# A minibinder and its Burkholderiales target, side chain by side chain

We start with a minibinder of 77 residues, its three helices resting against an HTH cro/C1-type domain-containing protein from Burkholderiales. Every structure and binding outcome here is computed, not measured.

The target: MQLYEIGWAVAKRRTELDLTQAQLARLAGLSRFTVNQLETGKLKDLGINKLIALLSVLGIELTVKRRSEQKGLRKTAVSANVSYKGHLTEHLLANALATGQIPQGCESQLSVILDEVPVPVVVKAVEEAAKHAGTQPRKIWKNLATWSKDLHLYRKVWA

The starting binder: NEEDEEEAEDLREDIDMFMPMFKRAKSLSRKRKNLKVVLRLLRRIARVAPPGQVAEYKKQAAEVARELRRVERLAAQ

Predicted structure:
Amino acid sequence: MQLYEIGWAVAKRRTELDLTQAQLARLAGLSRFTVNQLETGKLKDLGINKLIALLSVLGIELTVKRRSEQKGLRKTAVSANVSYKGHLTEHLLANALATGQIPQGCESQLSVILDEVPVPVVVKAVEEAAKHAGTQPRKIWKNLATWSKDLHLYRKVWA
Amino acid sequence: NEEDEEEAEDLREDIDMFMPMFKRAKSLSRKRKNLKVVLRLLRRIARVAPPGQVAEYKKQAAEVARELRRVERLAAQ
């Protein structure tokens, strides 16, 4: 979910209500500039309280929902193989995460995973691997910390 | 339609994954590979997105294409 996607929903609801951007801005306690930047996808950040106020005017509710889809391992493995030819399957990745053993020839793919794959995707892969192996996620976090040191990673978020 | 909406959501998830990856890549080779993937995804979502969203995806595709050309020129030096 990107902020510009929320901006599209805002523009749609505003138009359905026959409100101008200026009218919406006044109702929500925001500047017209902020509303325009959000709706056109140019706004880089908006405080959560300001967003809630804006969405409330438009009759939009925010909910917290944990995604149930089990694609973390698949997405992680597929993305790592784009950069390096190799056969890091989701099953090989799951086993590597759970055991701490790097599959032969997959050091580069794991380096890409830990340096470049979005953190939320890797976190989901860890959860999935822990379930597959029947192990606690903390063992997998320890394996990632070791790999971060051993593979000399640039991104220092795993230690 | 519903088929297009489902494809657009799948494409958006993939774009959200690969867009940060090209920005984080440390080598021109990895940047180039990730940019090619992102460009293909952006062009595809522009074909199935609701009309109000198409212009944004085309704009992003143009930006990614320019970055890809820049990276390819640097890699050729």
């Amino acid at each position: 979910m990107q902020l510009y996607e929320i901006g599209w929903a805002v523009a749609k609801r505003r138009t359905e209500l026959d409100l101008t951007q200026a009218q919406l801005a006044r109702l929500a306690g925001l500047s017209r500039f902020t509303v325009n930047q959000l709706e056109t996808g140019k706004l880089k950040d908006l405080g959560i309280n300001k967003l809630i106020a804006l969405l409330s005017v438009l009759g939009i509710e925010l909910t917290v929902k944990r995604r149930s889809e089990q694609k973390g391992l698949r997405k992680t493995a597929v993305s790592a193989n784009v950069s390096y030819k190799g056969h890091l399957t989701e099953h090989l990745l799951a086993n590597a995460l759970a055991t701490g053993q790097i599959p032969q020839g997959c050091e580069s793919q794991l380096s890409v995973i830990l340096d470049e794959v979005p953190v939320p995707v890797v976190v989901k892969a860890v959860e999935e691997a822990a379930k597959h192996a029947g192990t606690q996620p903390r063992k997998i976090w320890k394996n990632l910390a070791t790999w971060s040191k051993d593979l000399h990673l640039y991104r220092k978020v795993w230690a | 339609n519903e088929e297009d909406e489902e494809e657009a959501e799948d494409l958006r998830e993939d774009i959200d994954m690969f867009m940060p990856m090209f920005k984080r890549a440390k080598s021109l080779s990895r940047k180039r590979k990730n940019l090619k993937v992102v460009l293909r995804l952006l062009r595809r979502i522009a074909r199935v997105a609701p009309p109000g969203q198409v212009a944004e995806y085309k704009k992003q595709a143009a930006e990614v294409a320019r970055e890809l050309r820049r990276v390819e020129r640097l890699a050729a030096q």

The binder's first helix lays Met17, Phe18, Pro20 and Met21 across a patch that includes target Ser79, Val82, Val117 and Pro118. Its second helix faces target Ser83 and Glu116, and its third leans on target Trp8. This design is our first running best, and every replacement is in the binder.

## Lysine 33 to aspartate

Lys33, on the second helix, touches target Val82 and hydrogen-bonds to the backbone of Ser83. In the aspartate variant, the predicted bond with the target is far stronger, so this becomes the running best.

Asp33 hydrogen-bonds to target Ser83, and binder Asn34 gains a hydrogen bond to target Glu116. A negative charge may help settle this lysine- and arginine-rich stretch of the binder.

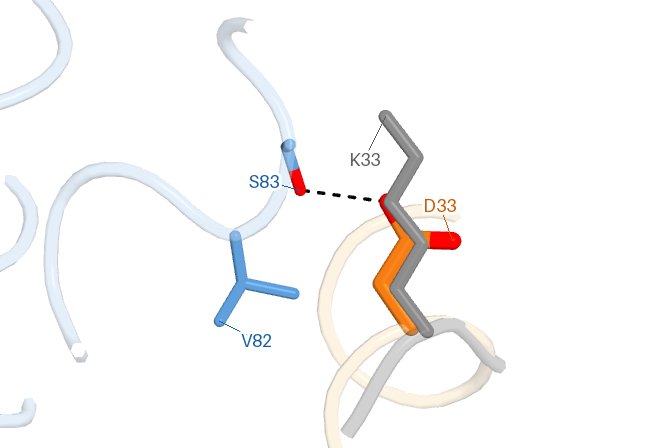
Lysine 33 to aspartate beside target Val82 and Ser83, with the old side chain gray, the new one orange and target residues blue. These views use one predicted model apiece and draw its polar contacts as dashes; a bond that most other predictions lack is treated as absent in the text.

## Lysine 26 to isoleucine

Lys26 sits in a binder loop against target Tyr154. The change to isoleucine is predicted to hurt binding badly.

Ile26 keeps that contact, reaches target Asp115 and hydrogen-bonds through its backbone to target Glu116. These contacts don't explain the loss.

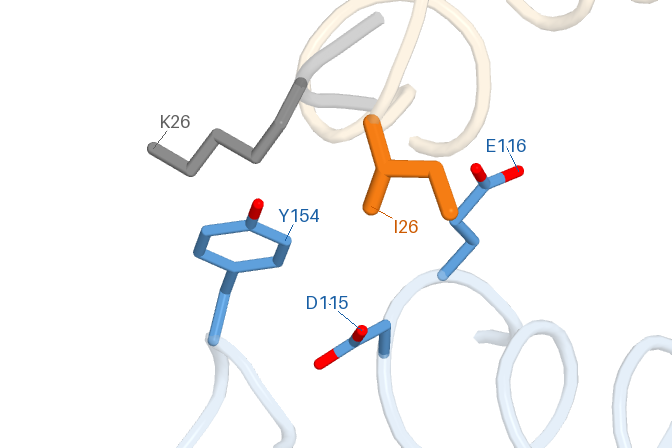
Lysine 26 to isoleucine, with target Asp115, Glu116 and Tyr154.

## Arginine 30 to leucine

Arg30, on the second helix, hydrogen-bonds to target Ser83, rests against Val112 and forms a salt bridge with Glu116. With leucine there, the binder is expected to bind far less tightly.

No reliable bound arrangement emerges. Leucine offers neither charge nor side-chain hydrogen bonds, so an anchor is probably lost.

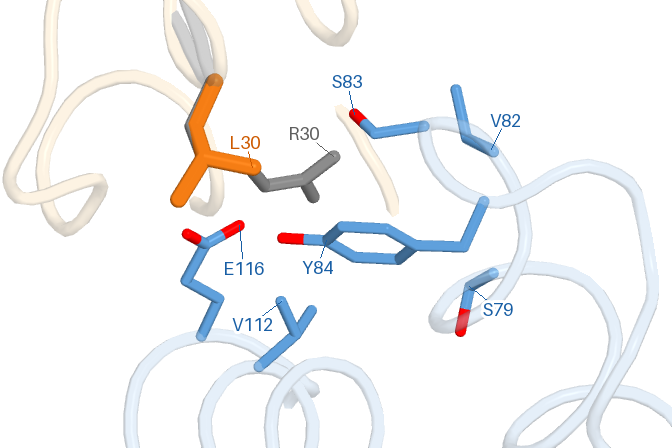
Arginine 30 to leucine, overlaid on the earlier design's pose near target Ser83, Val112 and Glu116.

## Methionine 21 to phenylalanine, arginine 30 to lysine

Met21 nestles among target Ser79, Glu116, Val117 and Pro118, and Arg30 pairs with that same glutamate. In the variant with phenylalanine and lysine, the modelled bond is far weaker than in the running best.

The binder's placement is uncertain. The rigid ring may fit poorly, or lysine may lack arginine's reach and hydrogen bonding, but we can't separate the two.

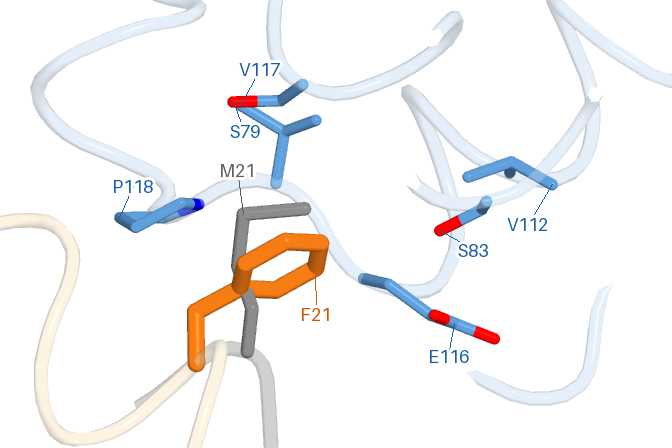
Methionine 21 to phenylalanine, with target Ser79, Glu116, Val117 and Pro118.

## Glutamine 53 to tyrosine

On the third helix, Gln53 lies against target Trp8. The change to tyrosine is roughly neutral for predicted binding, and glutamine stays.

Tyr53 also touches the tryptophan, but binder Tyr57 no longer does, so one aromatic contact may simply stand in for another.

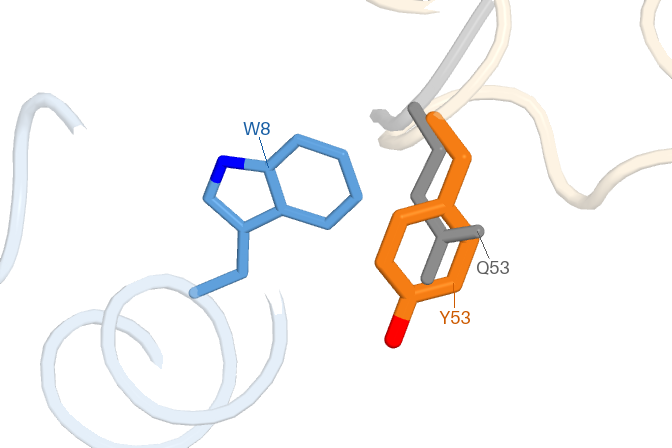
Glutamine 53 to tyrosine beside target Trp8.

## Glutamate 13 to glutamine, glutamine 53 to glutamate

Glu13, on the first helix, forms a salt bridge with target Lys75, while Gln53 touches target Trp8. With acid and amide exchanged, we expect much looser binding.

The complex can't be modelled with confidence. Glutamine cannot keep the salt bridge, which may matter, though the new charge at position 53 could also contribute.

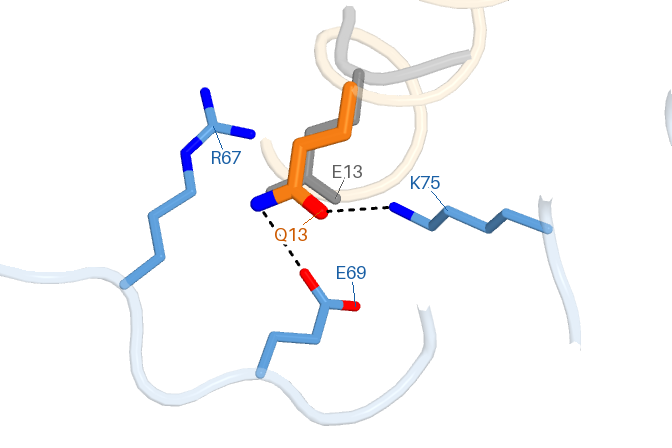
Glutamate 13 to glutamine, with target Arg67, Glu69 and Lys75.

## Arginine 30 to methionine, glutamine 53 to glycine

Arg30 holds target Ser83 and Glu116, and Gln53 meets target Trp8. In the variant with methionine and glycine, the computed bond is far weaker.

The binder finds no convincing seat. Methionine cannot replace arginine's charge, and glycine tends to loosen helices, so either could be responsible.

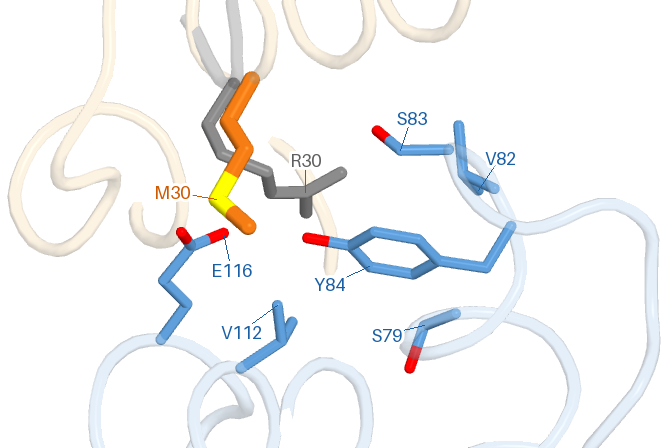
Arginine 30 to methionine, overlaid on the earlier design's pose near target Ser83, Val112 and Glu116.

## Methionine 21 to valine

Met21 spans the space from target Ser79 to Glu116, Val117 and Pro118. The change to valine hurts predicted binding.

Val21 reaches only target Glu116. Binder Phe18 loses target Val82, and binder Asn34 loses its hydrogen bond. A short, branched side chain probably can't fill the space that flexible methionine does.

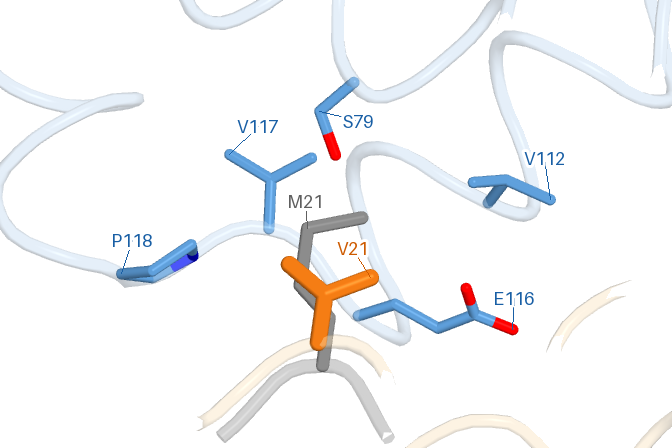
Methionine 21 to valine, with target Ser79, Glu116, Val117 and Pro118.

## Arginine 30 to phenylalanine

We return to Arg30, set among target Ser83, Val112 and Glu116. With phenylalanine, the binder is expected to bind much less tightly.

Its position on the target is unresolved. Bulk apparently cannot substitute for a positive, hydrogen-bonding group facing the glutamate.

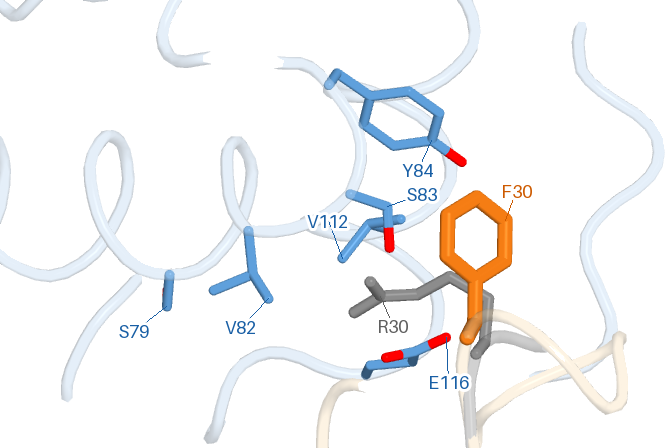
Arginine 30 to phenylalanine, overlaid on the earlier design's pose near target Ser83, Val112 and Glu116.

## Aspartate 33 to asparagine

Asp33 hydrogen-bonds to target Ser83. In the asparagine variant, the predicted bond with the target is far weaker than in the running best.

Asn33 keeps that hydrogen bond, but the one from binder Asn34 to target Glu116 disappears. Aspartate and asparagine have nearly the same shape, which points to charge as the useful feature, perhaps acting through the neighboring residues.

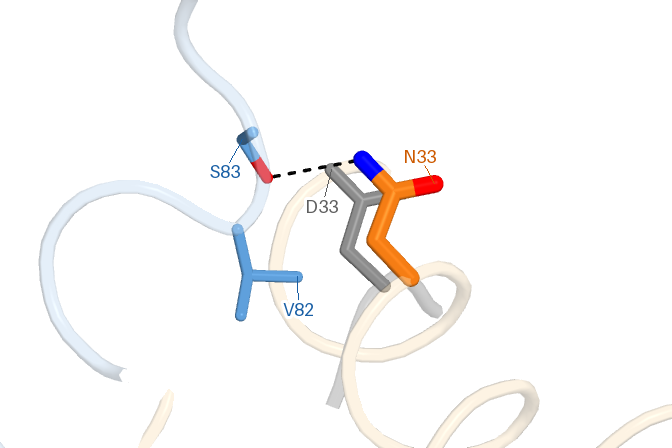
Aspartate 33 to asparagine beside target Val82 and Ser83.

## Glutamate 13 to tryptophan, glutamine 53 to arginine

Glu13 pairs with target Lys75, and Gln53 rests on target Trp8. Changing them to tryptophan and arginine is predicted to hurt binding severely.

New contacts do form: Trp13 meets target Arg67 and Gln70, and Arg53 makes a salt bridge with target Glu5. But binder Met17 loses target Lys75 and Ser79, and binder Phe18 loses target Val82. Gains at the edges seem not to repay lost central packing.

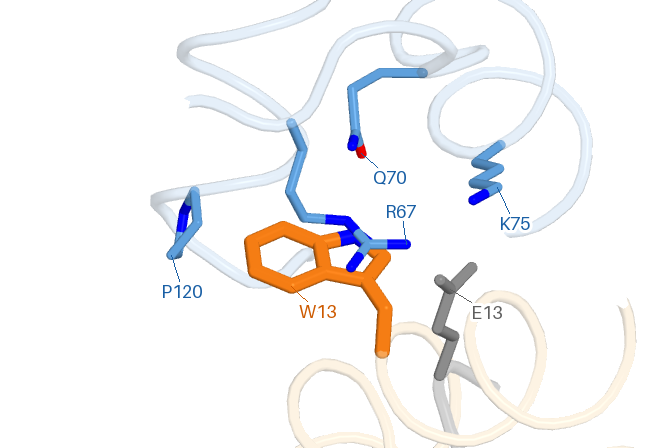
Glutamate 13 to tryptophan, with target Arg67, Gln70 and Lys75.

## Arginine 24 to asparagine, aspartate 33 to phenylalanine

Arg24, on the first helix, touches target Glu116 and the like-charged Arg155, while Asp33 bonds to target Ser83. With asparagine and phenylalanine, we expect a far looser grip.

There is no dependable structure to inspect. Losing the charge at position 33 is a plausible cause, but the shorter side chain at 24 may share the blame.

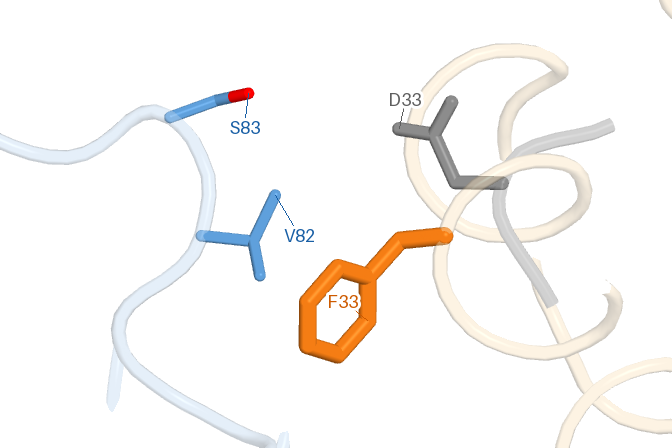
Aspartate 33 to phenylalanine beside target Val82 and Ser83.

## Glutamate 56 to aspartate

Glu56, on the third helix, leans on target Trp8. In the aspartate variant, the modelled bond is about as strong as in the running best, so glutamate stays.

Asp56 keeps the contact and adds a hydrogen bond to the tryptophan. Such a bond may gain little when water can serve as a partner instead.

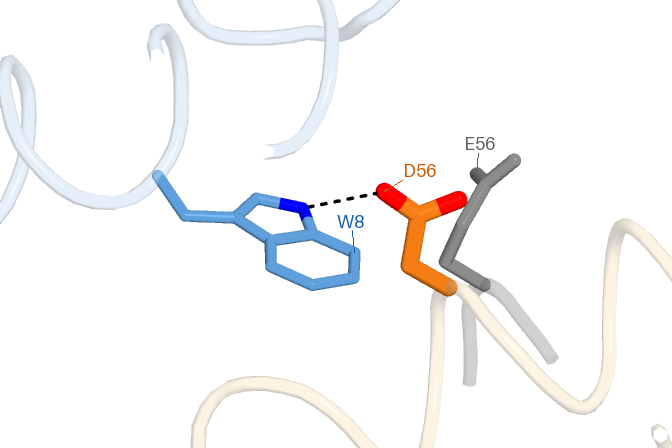
Glutamate 56 to aspartate beside target Trp8.

## Methionine 17 to tyrosine, aspartate 33 to tyrosine

Met17 touches target Lys75, Ser79, Pro118 and Val121, and Asp33 bonds to target Ser83. Changing both to tyrosine greatly hurts predicted binding.

Tyr17 hydrogen-bonds to target Ser79 and the Lys75 backbone, but binder Phe18 and Met21 both lose that serine. Tyr33 only touches target Val82. Crowding at 17, lost charge at 33, or both could explain the result.

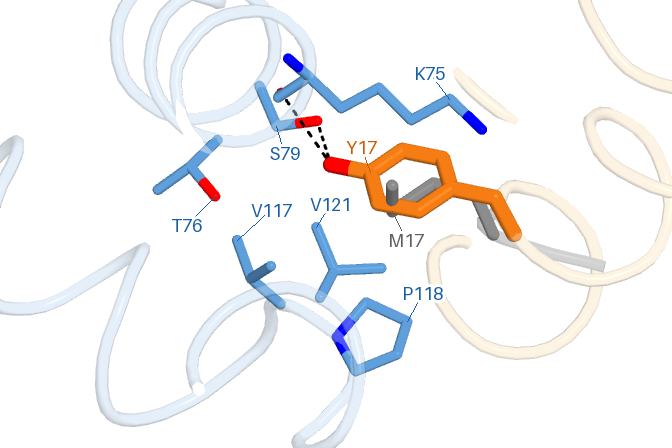
Methionine 17 to tyrosine, with target Lys75, Ser79, Pro118 and Val121.

## Methionine 17 to isoleucine, glutamine 60 to tryptophan

Met17 sits among target Lys75, Ser79, Pro118 and Val121, while Gln60, on the third helix, just grazes target Tyr4. With isoleucine and tryptophan, the binder is expected to bind more tightly. Both join Asp33 in the running best.

Ile17 keeps all those partners but the serine, and Trp60 settles against target Tyr4. Binder Asp14 gains a salt bridge with target Lys75, and binder Asp16 a hydrogen bond to target Tyr4. The broad ring may improve packing, though neither replacement is tested alone.

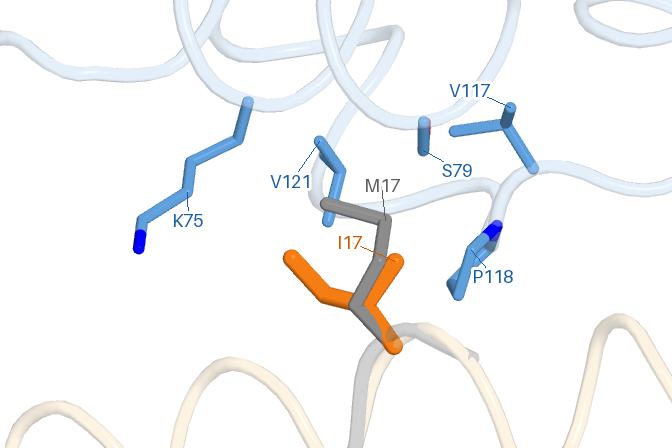
Methionine 17 to isoleucine, with target Lys75, Ser79, Pro118 and Val121.

## Glutamate 13 to arginine, methionine 21 to threonine

Glu13 now lies near the like-charged target Glu69, and Met21 touches target Ser79, Glu116 and Val117. In the variant with arginine and threonine, the computed bond is far weaker.

No trustworthy placement results. Small, polar threonine may underfill the methionine's space, and arginine may be repelled by target Arg67 and Lys75.

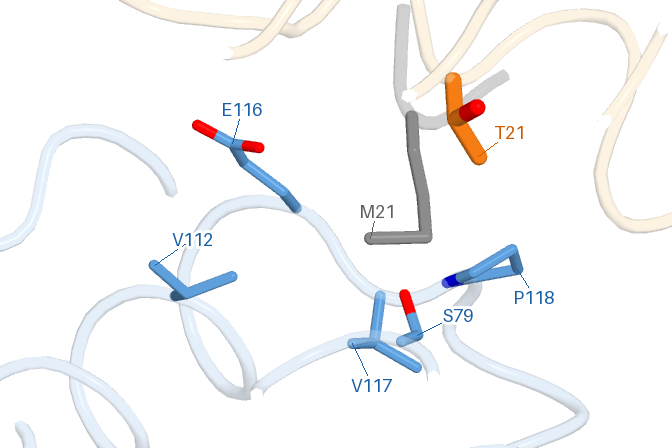
Methionine 21 to threonine, with target Ser79, Glu116 and Val117.

## Proline 20 to alanine

Pro20 rests against target Pro118. The change to alanine is about neutral for predicted binding, and proline stays.

Ala20 only brushes the target proline, and binder Asp16 loses both its hydrogen bond to target Tyr4 and its unfavorable approach to Glu5. Alanine's preference for helices may offset the reduced contact.

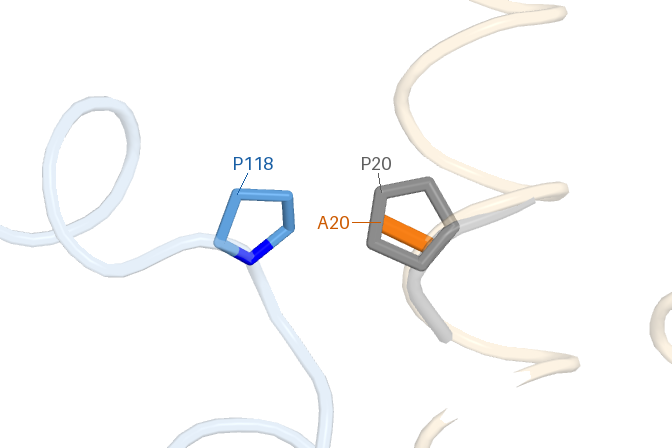
Proline 20 to alanine beside target Pro118.

## What this target wants from a binder

The best design overall combines lysine 33 to aspartate, methionine 17 to isoleucine and glutamine 60 to tryptophan. Its interface is confidently modelled, and its predicted binding is far stronger than at the start.

Its sequence: NEEDEEEAEDLREDIDIFMPMFKRAKSLSRKRDNLKVVLRLLRRIARVAPPGQVAEYKKWAAEVARELRRVERLAAQ

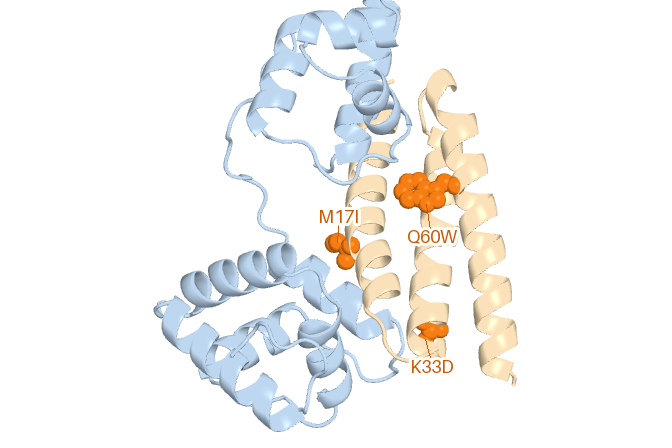
The whole final complex, target pale blue and binder pale orange, with side chains that differ from the start as orange spheres.

On the binder's second helix, the predictions favor arginine at 30, facing target Glu116, and negatively charged aspartate at 33, beside target Ser83. On the first, they favor long, flexible methionine at 21 and undisturbed hydrophobic packing by positions 17 and 18. Isoleucine at 17 does well together with tryptophan at 60, which covers target Tyr4. There is some freedom at binder positions 20, 53 and 56, which tolerate alanine, tyrosine and aspartate respectively.

The predictions argue against hydrophobic side chains at 30, losing the negative charge at 33, shortening 21 and putting isoleucine in place of Lys26. They also lean toward keeping binder Glu13, although it is only ever replaced alongside another residue. Above all, they favor preserving the central packing and the charged anchors over adding contacts at their expense.